Substitutions in a minibinder against a tetratricopeptide repeat protein

The starting design was a 73-residue minibinder that laid two helices across the helices and loops of its target, a tetratricopeptide repeat protein from Micrococcaceae. All structures and binding outcomes here were predicted by a computer model rather than measured.

Target sequence: MYEWASVHDFLGSETEAIPLYRLALDAGLDDRRLPQALIQLASSLRNVGEFEAAIQVLGHVEENDVTGDAHFAFLALALFDAGRPDQALRVALQALAKTLPLYRRAVTGYAAELPPSC

Starting design: SDAEEIEERIEALVAFAIGGMQGFREFAEEHGPDSPETKARKPVFRERLRKQIEMILSLARELRELREEEHHH

Predicted starting complex, target first:
């Protein structure tokens, strides 16, 4: 189920991939596969113009060793496409600040000037 | 080092993105958010900001990879 949705997404058939991702999620995925499946579902939702749904799905992503912070990139792009560019920039800056030893305080300060996505 | 160079690029890019956001907000307040002037500028601002966000995310990933390589040292 999940592999078929990934093939459809790879082929650019997102409208067919979305229900397959949802069925795979309903059937249950292990902790390793769950974040990647949510990110791929959100990417497909964003590509078909379902930006708010993509944002909602990305809110359920938990970081793991496989996907790391990748969901923040997808969240920032979905927020941007949803017409929330200030929230998108905040998310991008927050993801960046986690990786910085130098300039972390400055970048965190810039992010705090932007509205949260909730 | 390479990490320091990337961090300097990131700080400059962040400052440009924040300054661009503030500049567009001030322009929209001055001319009205629905004015012809603001509507004409909005697509250019949005396209630039999208590229800046994508660059920020790309550099953050690159910096994370460099830090992980240093910790294997």
């Amino acid at each position: 189920m999940y592999e078929w949705a990934s093939v459809h997404d790879f082929l650019g058939s997102e409208t067919e991939a979305i229900p397959l991702y949802r069925l795979a999620l309903d059937a249950g995925l292990d902790d390793r596969r769950l974040p990647q499946a949510l990110i791929q579902l959100a990417s497909s939702l964003r590509n078909v113009g379902e930006f708010e749904a993509a944002i909602q799905v990305l809110g359920h992503v938990e970081e793991n060793d496989v996907t790391g912070d990748a969901h923040f990139a997808f969240l920032a792009l979905a927020l941007f496409d949803a017409g929330r560019p200030d929230q998108a920039l905040r998310v991008a800056l927050q993801a960046l600040a986690k990786t910085l030893p130098l300039y972390r305080r400055a970048v965190t300060g810039y992010a705090a000037e932007l509205p949260p996505s909730c | 080092s390479d990490a320091e160079e990337i961090e300097e690029r990131i700080e400059a890019l962040v400052a440009f993105a924040i300054g661009g956001m503030q500049g567009f907000r001030e322009f929209a307040e001055e001319h009205g958010p629905d004015s012809p002037e603001t509507k004409a500028r909005k697509p250019v601002f949005r396209e630039r900001l999208r590229k800046q966000i994508e660059m920020i995310l790309s550099l953050a990933r690159e910096l994370r990879e460099l830090r992980e390589e240093e910790h294997h040292h």

On the binder's first helix, E7, E8 and E11 gathered around target Y103, while I10, V14, A17 and I18 covered a hydrophobic stretch formed by target L89, L93, L96, Y110 and L114. On the second helix, binder R46, L49 and R50 surrounded target F80, and binder I53, I56, L57 and A60 lay over the target's alanines and leucines. Further along, binder L63, R64 and R67 reached target T99, L100 and P101. Each variant was made from the best design so far, called the current lead, and compared with it.

The first variant combined E7Y and V14E, and its predicted binding decreased. Binder E7 had rested against target L100 and Y103, and binder V14 against target L93 and Y110. The model could not place the variant reliably, so its new contacts were unknown. Burying a charge at position 14 would probably be costly, although the larger side chain at position 7 may also have mattered.

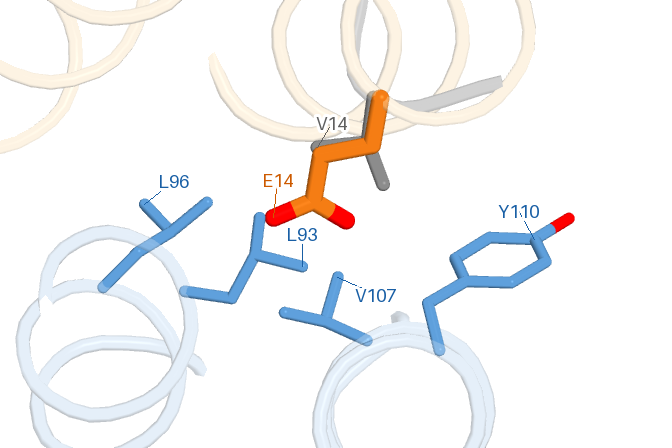
V14E is shown with the variant laid onto the earlier pose, the old side chain in gray, the new one in orange, and target L93, L96, V107 and Y110 in blue. These views use one predicted model apiece and draw its polar contacts as dashes; the description keeps to bonds found in a majority of the models.

The computed verdict on E7L with R67M was reduced binding. Both positions had faced the same target loop, binder E7 at target L100 and Y103, and binder R67 at target P101. Nonpolar side chains might seem suited to such neighbors, but no dependable pose emerged to explain the decline.

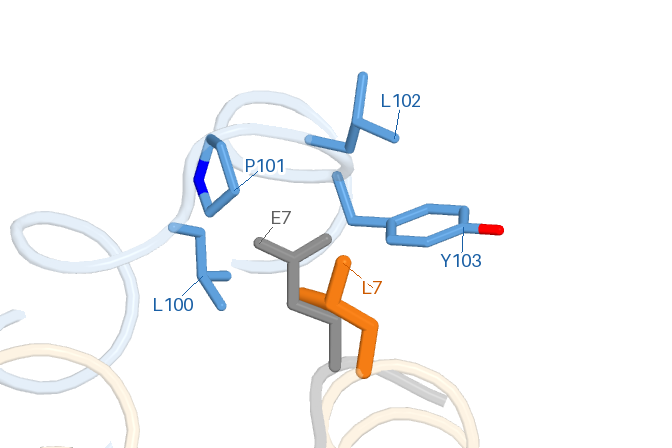
E7L is shown beside target L100, P101, L102 and Y103.

After L49I and R50N, predicted affinity for the target was reduced. Binder L49 had touched target F80 and P85, while binder R50 had lain against F80 and formed a salt bridge with target D81. The variant's placement was uncertain, but short, neutral asparagine could not have supplied that charge pairing. Isoleucine, which branches nearer the backbone than leucine, may also have fitted less well.

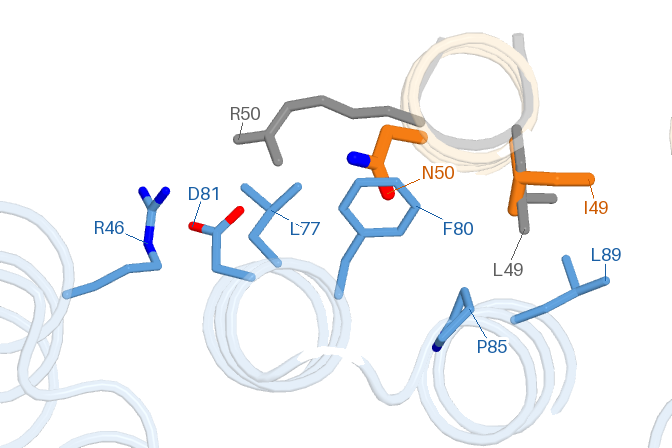
R50N and L49I are laid onto the earlier pose near target F80, D81 and P85.

Against the current lead, E7L with I18N was predicted to bind more weakly. Binder E7 had met the target loop, and binder I18 had nestled against target Y110 and L114. No trustworthy new contacts were available. An amide on that hydrophobic patch would plausibly lack hydrogen-bond partners, though its effect could not be separated from that of E7L.

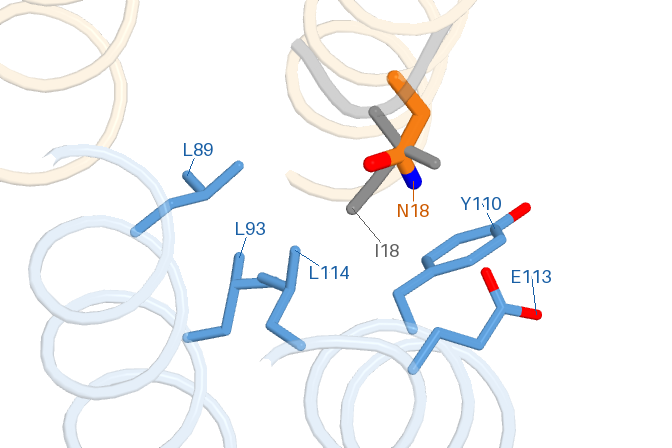
I18N is overlaid on the earlier pose among target L89, L93, Y110 and L114.

By the model's reckoning, the variant with E8V and I56L was a weaker binder than the current lead. Binder E8 had touched target Y103, and binder I56 had fitted against target A92, L93 and L96. The model settled on no clear arrangement. Possible causes were the altered shape at position 56 and valine's modest tendency to form helices.

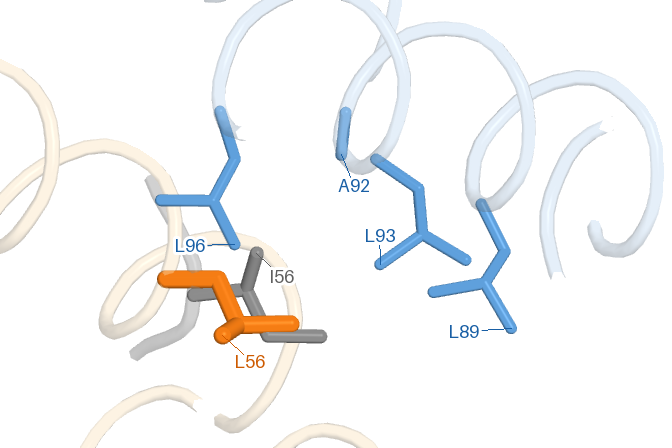
I56L is shown with target L89, A92, L93 and L96.

For A17M with A60S, the predicted change in binding was a decrease. These binder alanines had sat against target L89 and L96, respectively. Methionine added bulk and serine put a hydroxyl beside a leucine, but without a reliable pose neither could be singled out.

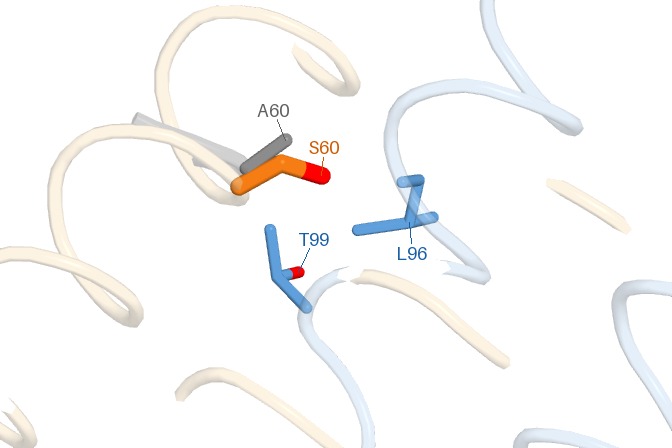
A60S is laid onto the earlier pose beside target L96 and T99.

The model's verdict on E7L with L49I was reduced binding. What became of the contacts from binder position 7 to target L100 and Y103, and from position 49 to target F80 and P85, was unresolved. Both substitutions had appeared in earlier unsuccessful pairs, which cast suspicion on each without isolating either.

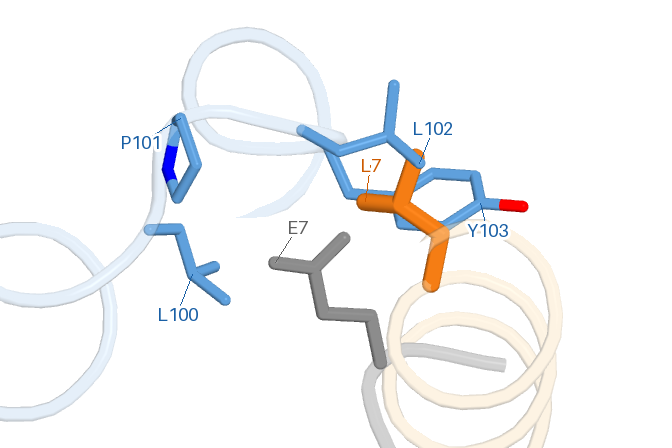
E7L is overlaid on the earlier pose next to target L100, P101 and Y103.

With I53A and L57F, expected affinity fell. Binder I53 had covered target A88 and L89, and binder L57 had covered target A73 and A92. The variant could not be positioned with confidence. Shrinking one side chain may have left a hollow, while the rigid ring a turn away may have crowded the target.

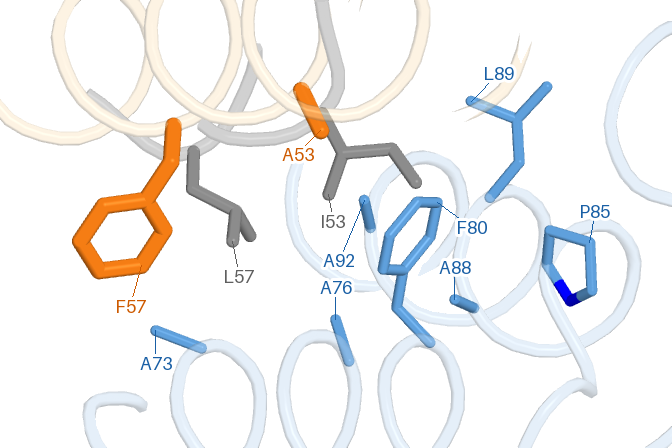
I53A and L57F are laid onto the earlier pose over target A73, A88, L89 and A92.

Compared with the current lead, I10E with R67F was about equivalent in predicted binding. Binder I10 had touched target L96, whereas the glutamate lay against target L100. The phenylalanine gave up the arginine's contact with target P101 and found no lasting partner, and binder L49 lost target P85. Position 10 was perhaps exposed enough for a charge to remain in water. The starting design stayed the lead.

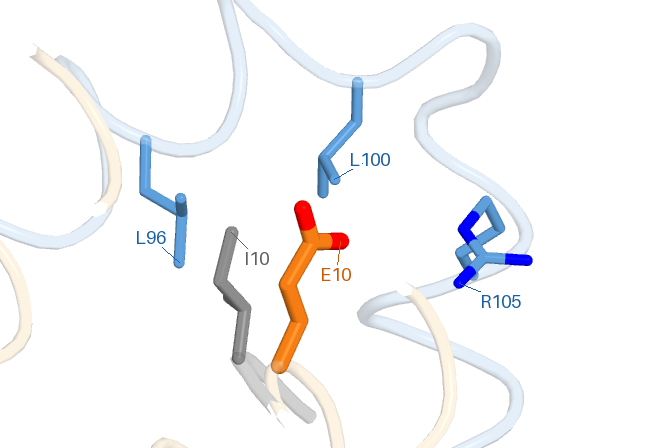
I10E is shown with target L96, L100 and R105.

By the model's reckoning, L57R with L63D made a weaker binder than the current lead. Binder L57 had lain over target A73 and A92, and binder L63 against target T99 and L100. The variant's pose was too uncertain to reveal new contacts. Each substitution put a charge where a leucine had met a largely nonpolar surface, so either could plausibly have cost hydrophobic packing.

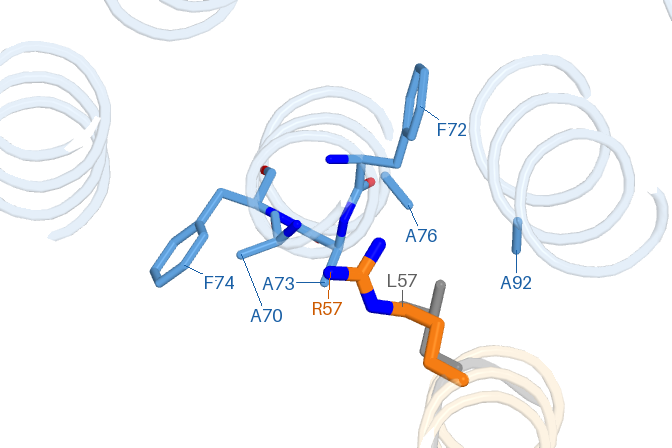
L57R is laid onto the earlier pose near target A73, A76 and A92.

For L49M with R67Q, the predicted change in binding was a large increase. Binder position 49 kept target F80 and exchanged target P85 for L89, suggesting that flexible methionine reached further into the hydrophobic surface. At position 67, the arginine's contact with target P101 gave way to a hydrogen bond from glutamine to the backbone of target T99. Elsewhere, binder M21 gained target P85 and binder E11 lost target Y103. Either substitution or both could have driven the gain, and both were carried forward.

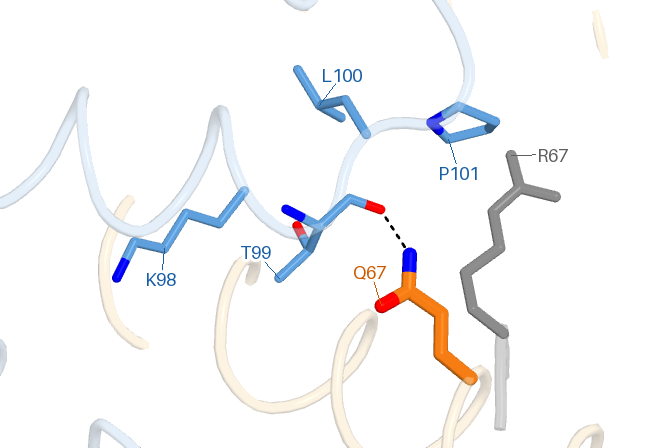
R67Q is shown beside target K98, T99, L100 and P101.

The computed verdict on E8A with A15P was improved binding. Neither position had held a steady contact in the current lead. Afterwards binder A8 still had none and binder P15 only grazed target Y110, so the contacts did not explain the gain. Proline usually disturbs a helix, and a subtle change of shape was one possibility. Both substitutions joined the lead.

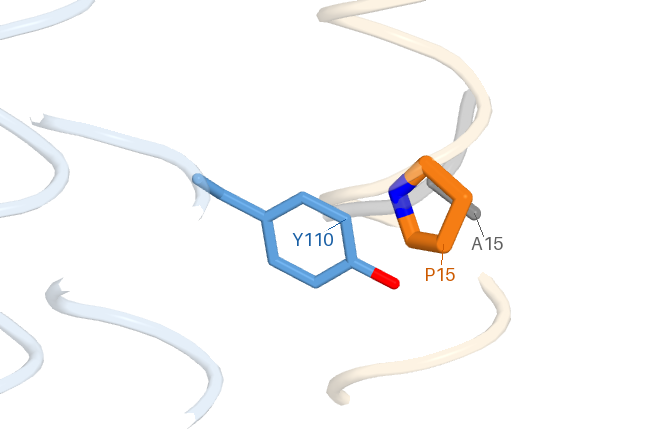
A15P is shown beside target Y110.

After E7A and I10V, predicted affinity for the target improved. In the current lead, binder E7 had touched target Y103 and binder I10 target L100. The alanine kept Y103 and added target P101, while the valine kept L100 and added target L96. Smaller side chains may have let the first helix settle closer to the loop. Although binder L59 lost target L96 and binder R64 lost its salt bridge to target D69, this variant became the current lead.

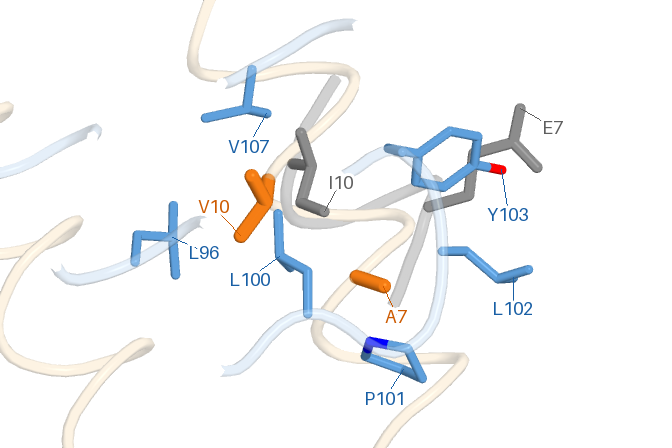
E7A and I10V are shown with the old binder laid onto the new pose, near target L96, L100, P101 and Y103.

Set against the current lead, A17L with L63F was roughly equivalent in predicted binding. The phenylalanine retained binder L63's contacts with target T99 and L100 and added target L96 and P101, but the leucine at position 17 only skimmed target L89, where alanine had rested. Binder A8 gained target Y103 and binder E11 gained target A106 and V107, while binder A7 lost Y103 and binder V10 lost L96 and L100. Gains and losses may have canceled, and the lead was kept.

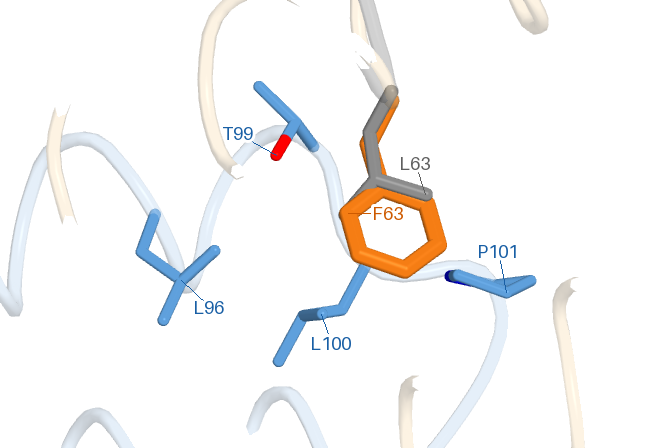
L63F is shown with target L96, T99, L100 and P101.

The model judged the variant with H31N and L57A a far weaker binder than the current lead. Binder L57 had spanned target A73, A76, L77 and A92, but alanine reached only A73. Binder M21 also lost target P85, and binder R46 lost its hydrogen bond to the backbone of target F80. Position 31 had no stable target contact before or after, making the missing leucine bulk the likelier cause.

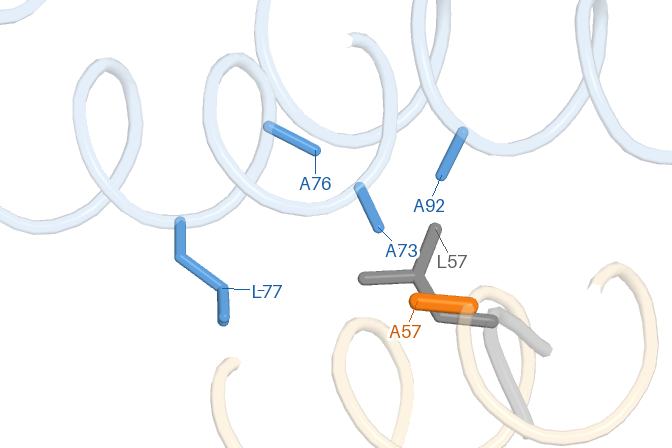
L57A is shown facing target A73, A76, L77 and A92.

For V10F with L63R, the computed change in binding was a large decrease. The phenylalanine merely brushed target L96 and L100, against which valine had packed. The arginine kept target T99 and hydrogen-bonded to its backbone, but traded target L100 for P101. Despite some new contacts elsewhere, binder A7 lost target P101 and binder E11 lost target Y103. The larger side chains may have disturbed the fit around the loop.

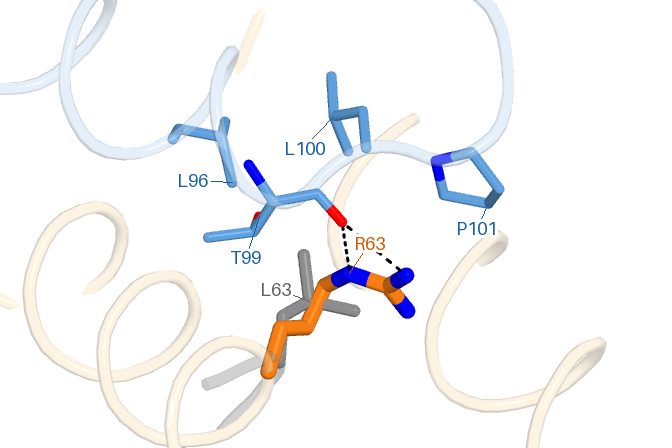
L63R is shown beside target L96, T99, L100 and P101.

The model's verdict on A3P with L57I was reduced binding. Binder position 3 made only glancing contact with target P101 in either form. Isoleucine at position 57 held target A73 and L77 but lost A76 and A92, suggesting that shape mattered here as well as hydrophobicity. Binder R64 regained its salt bridge to target D69 and touched target T99, which was evidently not enough to compensate.

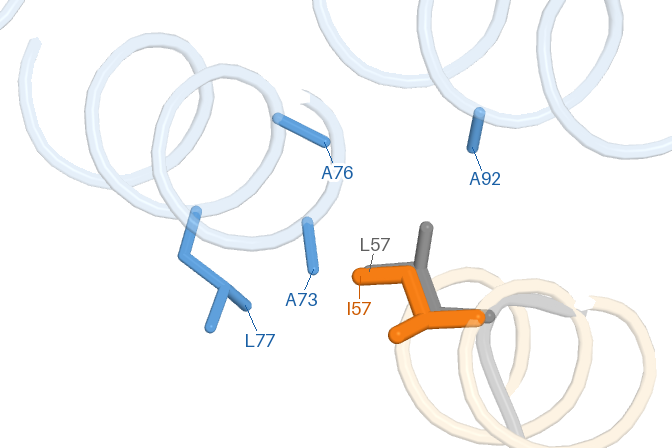
L57I is shown with target A73, A76, L77 and A92.

After I18S and E54K, expected affinity was greatly reduced. Binder I18 had rested on target Y110 and L114, whereas binder E54 had scarcely reached target L77. No reliable pose was found. As with I18N, a polar residue at position 18 probably removed useful hydrophobic packing, although the charge reversal at position 54 could have contributed.

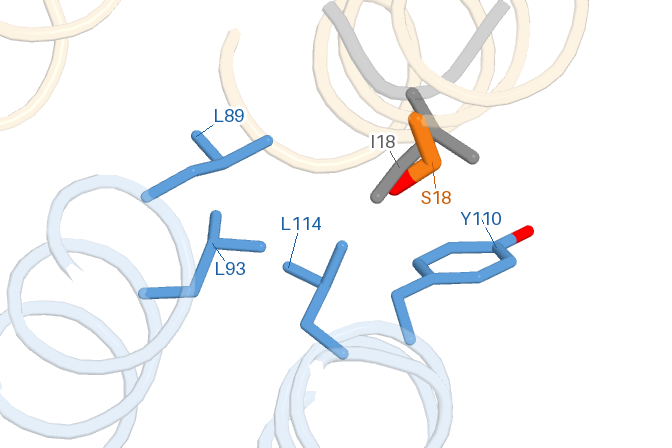
I18S is shown among target L89, L93, Y110 and L114.

The best design overall carried E7A, E8A, I10V, A15P, L49M and R67Q. It had a confidently modeled interface and was predicted to bind far better than the starting design.

Final design: SDAEEIAARVEALVPFAIGGMQGFREFAEEHGPDSPETKARKPVFRERMRKQIEMILSLARELRELQEEEHHH

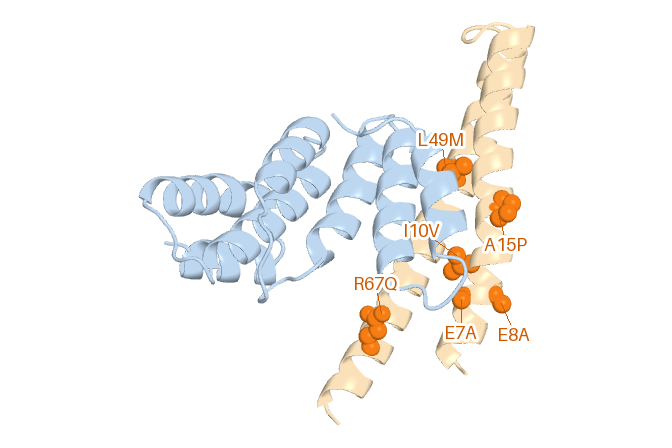
The final complex is shown with the target in pale blue, the binder in pale orange and the side chains that differ from the start as orange spheres.

For this target, the predictions favored a hydrophobic binder face built from V14 and I18 on the first helix and I53, I56, L57, A60 and L63 on the second. Because substitutions came in pairs, preferences at single positions remained inferences. The best supported was leucine at 57, since variants with alanine, isoleucine, phenylalanine or arginine there all fared worse. Around target F80, the favored arrangement had a flexible, nonpolar methionine at binder position 49, with binder R46 bonding to the target backbone and binder R50 pairing with target D81. Near the target loop, it had small side chains at binder positions 7, 8 and 10, and a glutamine at 67 able to reach the backbone of target T99. Binder P15 accompanied a gain for reasons that stayed unclear.

The predictions argued against polar or charged residues at binder positions 14, 18 and 63, against reshaping the central side chains of the second helix, and, more tentatively, against bulky nonpolar residues at 7 and 10. They favored a close hydrophobic fit over an extra hydrogen bond or salt bridge gained at its expense.